# Editing a minibinder against a bacterial HTH merR-type domain-containing protein

The surface this minibinder covers is formed by the target's N-terminal segment, the helix that follows it, and a second helix farther along the chain. The target is a bacterial HTH merR-type domain-containing protein, and the 67-residue binder meets it with helices 1 and 3.

Target sequence: MFTVSGLATLASVTPDTVRHYVQIGLLQPRRNPDNGYKLFESADVHRLLFVRQAKSLGFTLNEIREILGHAQQGESPCPRVREIIHRRITENRRHLDELMTLQQRMESALVSWEAMPDSMPNGESVCHLIEEVMVPARSR

Starting binder: SRAKAEDIANDIALKIKDLQENGYDERIKREIIAGLERLKVEAGDDPVQQKIYARLKMALAEFLASQ

Every structure and binding outcome here is computed rather than measured. Each mutant is made from and compared with the current lead, the best design so far.

## Glu6→Tyr

Glu6, in binder helix 1, hydrogen-bonds to the target's Met1 backbone and Ser42, and lies against Phe2 and Glu41. With tyrosine here, the binder is predicted to greatly underperform the current lead. No reliable pose emerges, perhaps because the ring cannot reproduce glutamate's hydrogen bonds.

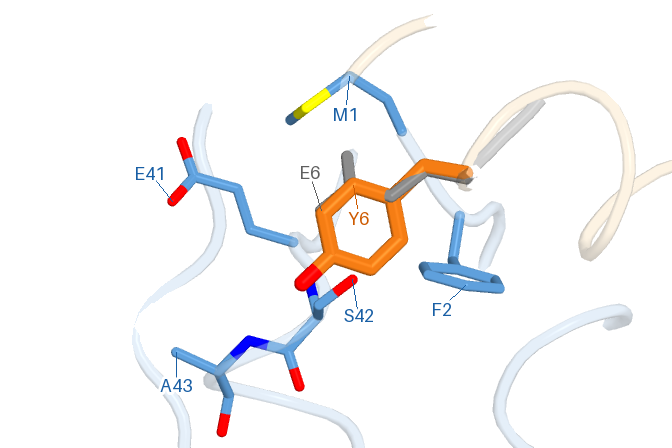
Glu6→Tyr overlaid on the earlier pose, with the old side chain gray, the new one orange, and target residues including Met1, Phe2 and Ser42 blue. Throughout, dashed lines are the polar contacts of just the one model drawn; the discussion ignores those that don't recur across predictions.

## Ala9→Trp

Ala9, in binder helix 1, rests against target Phe2. If tryptophan replaces it, the current lead is expected to remain the far better binder. The mutant has no dependable placement, suggesting too little room for an indole ring.

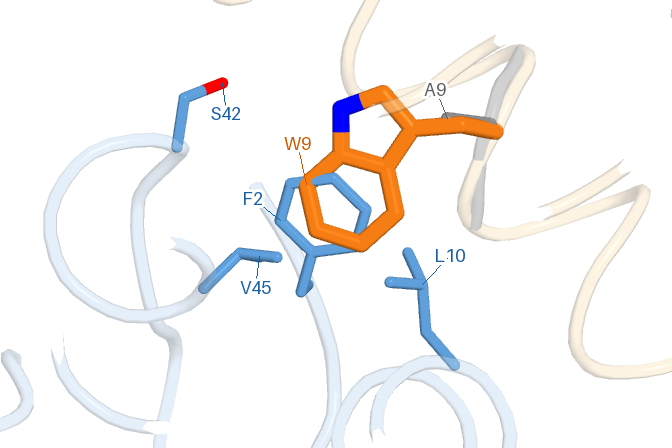
Ala9→Trp overlaid on the earlier pose, with target Phe2, Leu10, Ser42 and Val45.

## Gln49→Arg

Gln49, in binder helix 3, hydrogen-bonds to target Ser42. Predicted affinity after the edit to arginine stands far below that of the current lead. No clear binding mode appears; a long, positively charged side chain may be hard to accommodate here.

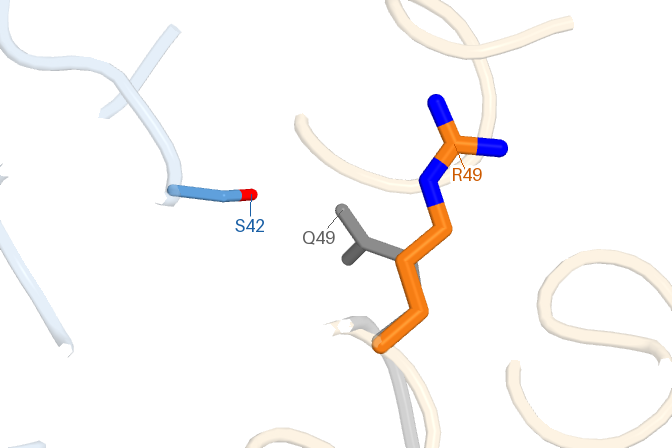
Gln49→Arg overlaid on the earlier pose, beside target Ser42.

## Glu6→Ile

Isoleucine replaces the binder glutamate that bonds to target Met1 and Ser42. When this edit is modeled, the complex is strongly destabilized. Its arrangement is uncertain, and as with tyrosine, the missing carboxylate is a likely cause.

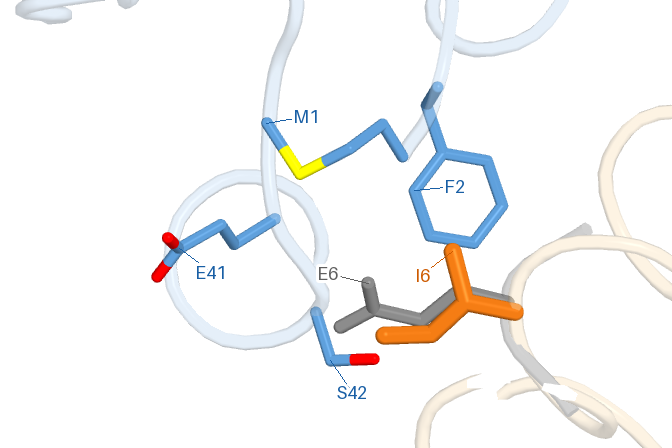
Glu6→Ile overlaid on the earlier pose, with target Met1, Phe2, Glu41 and Ser42.

## Gln49→Phe

This edit trades the binder amide that bonds to target Ser42 for an aromatic ring. The predicted call is little difference, so glutamine stays. Phe49 leans on Ser42 and binder Ala13 reaches target Thr9, while binder Val48 loses its hydrogen bond to His46 and Ile52 its contact with Phe2. Gains may offset losses, and arginine's problem was probably more charge than bulk.

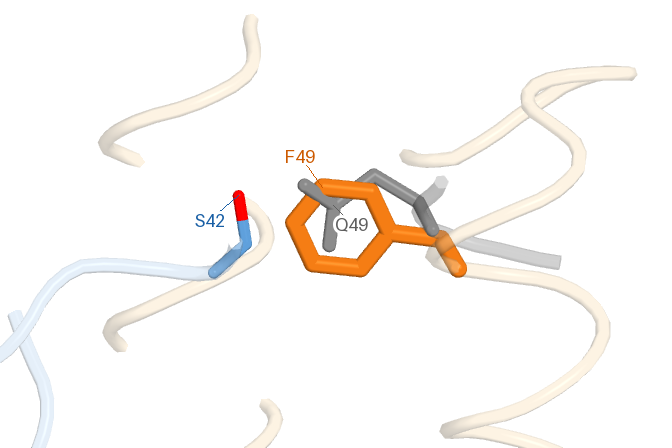
Gln49→Phe beside target Ser42.

## Val48→Leu

Val48, in binder helix 3, touches target His46 and hydrogen-bonds to it through the backbone. With leucine, the binder is predicted to outperform the current lead, and the edit is carried forward. Leu48 keeps those interactions and also reaches target Ser42, so its extra length probably improves packing.

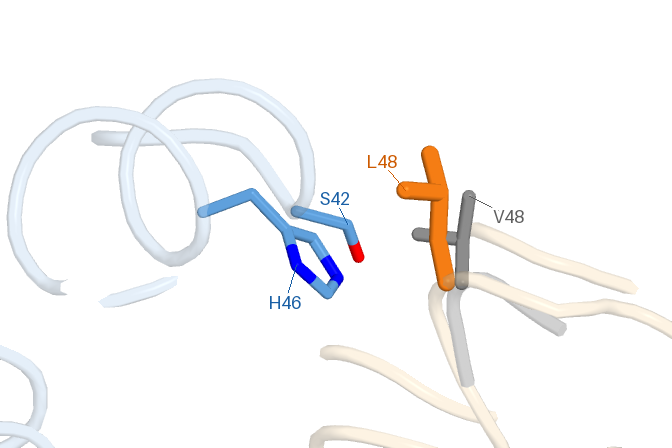
Val48→Leu with target Ser42 and His46.

## Ile16→Gly

Ile16, in binder helix 1, sits against target Thr9. If glycine takes its place, the current lead is expected to bind much better than the mutant. No trustworthy pose results. Glycine removes the side chain and frees the backbone, which may unsettle the helix.

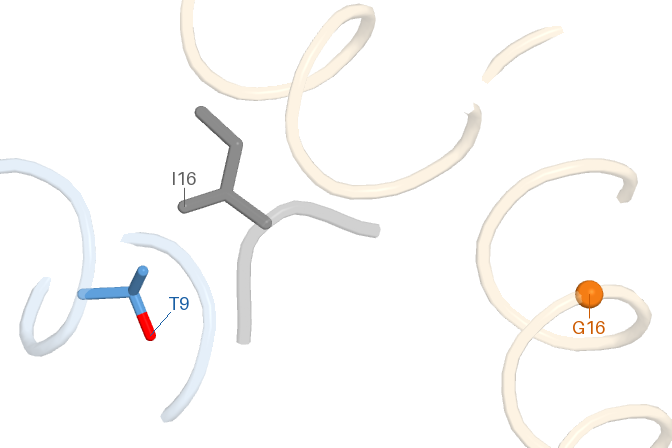
Ile16→Gly overlaid on the earlier pose, beside target Thr9.

## Lys51→Met

Lys51, in binder helix 3, lies along target His46. Computed affinity with methionine stands above that of the current lead, so Met51 joins Leu48. It retains His46 and adds target Leu49, while contact with target Thr9 shifts from binder Ile16 to Ala13. An uncharged, flexible chain plausibly suits this partly hydrophobic patch.

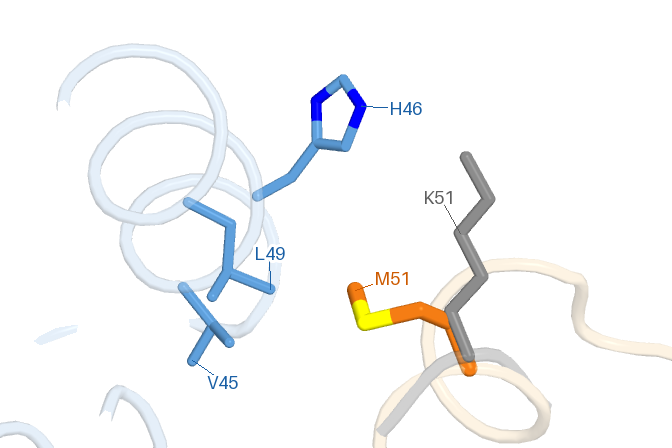
Lys51→Met with target Val45, His46 and Leu49.

## Lys17→Glu

Lys17, in binder helix 1, hydrogen-bonds to target Ser5 and touches Thr9. When glutamate is modeled here, the complex is destabilized, and lysine stays. Glu17 still touches Thr9, and binder Ile16 regains that contact, but the bond to Ser5 disappears, which likely explains the decline.

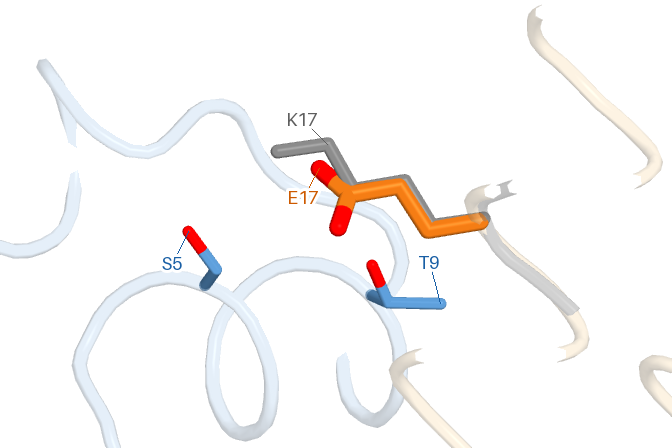
Lys17→Glu with target Ser5 and Thr9.

## Arg55→Tyr

Arg55, in binder helix 3, hydrogen-bonds to the target's Leu10 backbone and rests against Leu10 and Leu49, near the like-charged Arg52. The computed call for tyrosine is far worse. The binder adopts a different pose, with Tyr55 against target Phe50, Ile67, Ala71 and Pro77 and bonded to the Ala71 backbone. Arginine seems to help anchor the original pose despite the nearby positive charge.

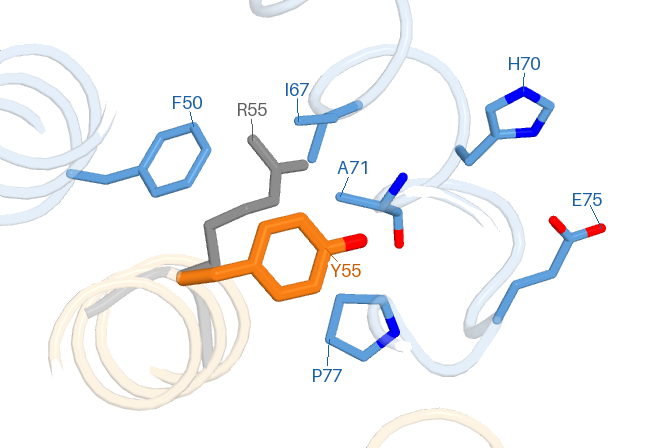
Arg55→Tyr with the old binder overlaid on the new pose, near target Phe50, Ile67, Ala71 and Pro77.

## Ala13→Asn

Ala13, in binder helix 1, touches target Gly6 and Thr9. With asparagine, the binder is predicted to fall far short of the current lead. It finds no convincing pose, possibly because the helices approach too closely for a larger, polar group.

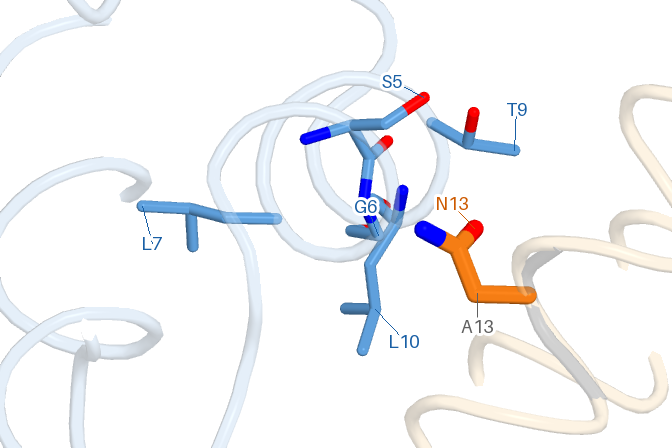
Ala13→Asn overlaid on the earlier pose, near target Gly6, Thr9 and Leu10.

## Ala59→Leu

Ala59, in binder helix 3, makes no consistent target contact. If leucine goes in, the current lead is expected to be outperformed, so this mutant takes over. Leu59 reaches target Leu10, as binder Ala13 and Ile52 now do too. The edit appears to tighten a hydrophobic cluster around that residue.

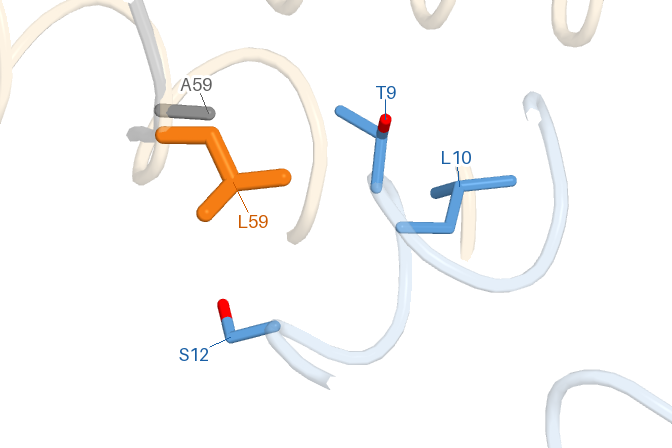
Ala59→Leu with target Thr9, Leu10 and Ser12.

## Glu6→Arg

This edit reverses the charge of binder Glu6, the hydrogen-bond partner of target Met1 and Ser42. Predicted affinity stands far below that of the current lead, with no reliable pose. Aromatic, aliphatic and basic replacements all fare poorly, suggesting that glutamate's ability to accept hydrogen bonds matters.

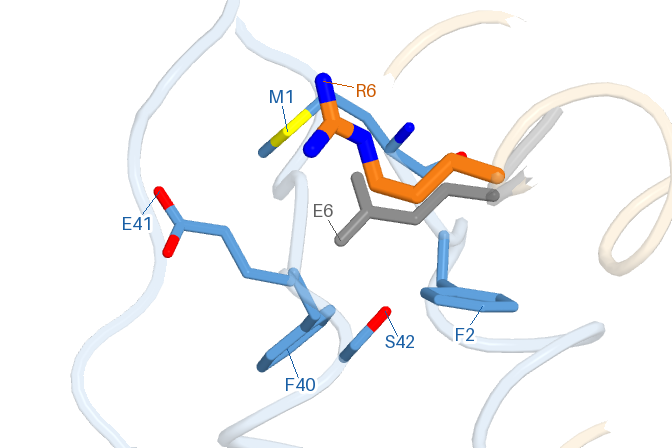
Glu6→Arg overlaid on the earlier pose, near target Met1, Glu41 and Ser42.

## Ala13→Asn with Leu59 present

Binder Ala13 now touches target Leu10 as well as Gly6 and Thr9. When asparagine is modeled in this setting, the complex is severely destabilized. Placement is again uncertain, consistent with a space too tight for the amide.

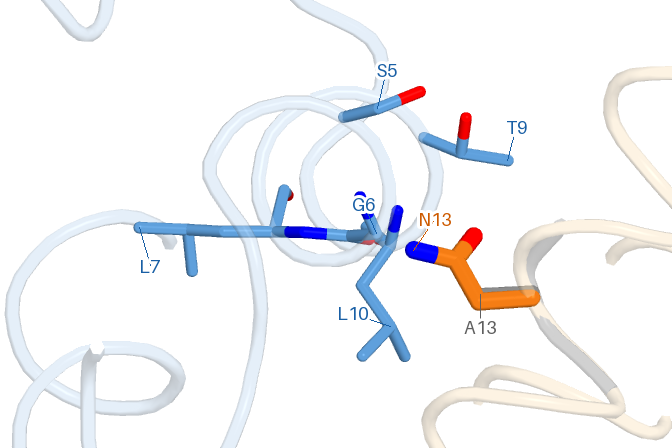
Ala13→Asn overlaid on the earlier pose, with target Ser5, Gly6, Leu7, Thr9 and Leu10.

## Gln20→Phe

Gln20, in binder helix 1, only grazes target Thr9. The predicted call for phenylalanine is much worse. Phe20 finds no lasting partner on the target, and binder Ile52 loses touch with target Leu10. These small changes do not explain so large a drop.

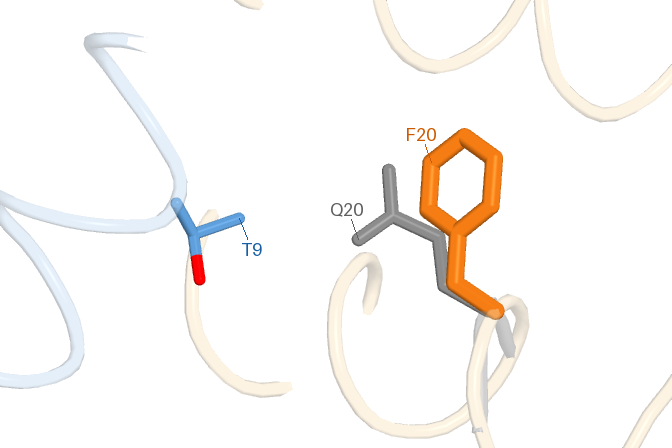
Gln20→Phe with target Thr9.

## Leu59→Ile

Binder Leu59 lies against target Leu10. With isoleucine, the binder is predicted to perform about like the current lead, so leucine stays. Ile59 also touches Leu10, suggesting that hydrophobic reach matters more here than branching.

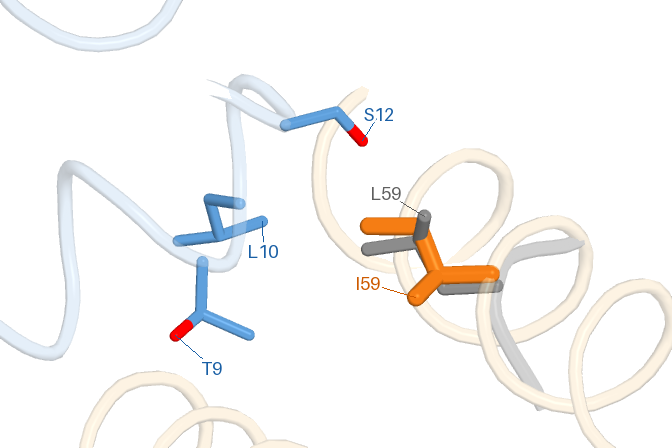
Leu59→Ile with target Thr9, Leu10 and Ser12.

## Val48→Leu, Lys51→Met and Ala59→Leu together

The best design carries these three edits, all in helix 3. It is predicted to bind far better than the starting binder, and its interface is modeled with confidence.

Final binder: SRAKAEDIANDIALKIKDLQENGYDERIKREIIAGLERLKVEAGDDPLQQMIYARLKMLLAEFLASQ

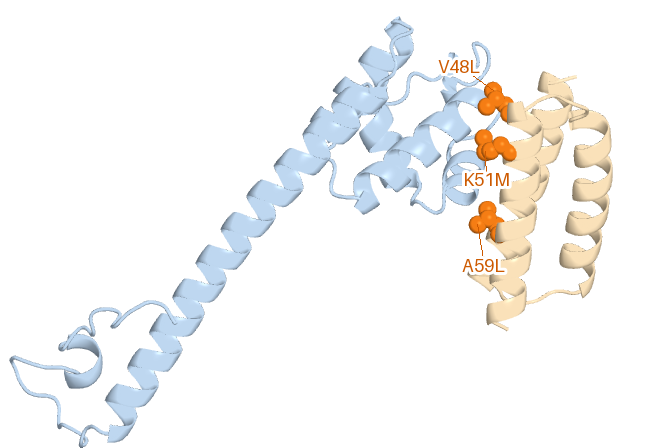
The final complex, with the target pale blue, the binder pale orange, and side chains that differ from the start as orange spheres.

## What this target wants from a binder

On binder helix 1, the predictions favor specific polar partners and a close fit: Glu6 for target Met1 and Ser42, Lys17 for Ser5, small alanines at 9 and 13 facing Phe2 and Gly6, and Ile16 beside Thr9. Binder Asp7 and Asn10 also hydrogen-bond to the target's N-terminal segment, though no mutant tests them.

On helix 3, they favor hydrophobic side chains with enough reach: leucine at 48 for target Ser42 and His46, methionine at 51 for His46 and Leu49, and leucine or isoleucine at 59 for Leu10, alongside binder Ile52 and Leu56. Arginine is preferred at 55, where it bonds to the target backbone, while 49 accepts glutamine or phenylalanine.

The predictions disfavor replacing Glu6, enlarging Ala9 or Ala13, and placing glycine at 16, glutamate at 17, phenylalanine at 20, arginine at 49 or tyrosine at 55 in the binder.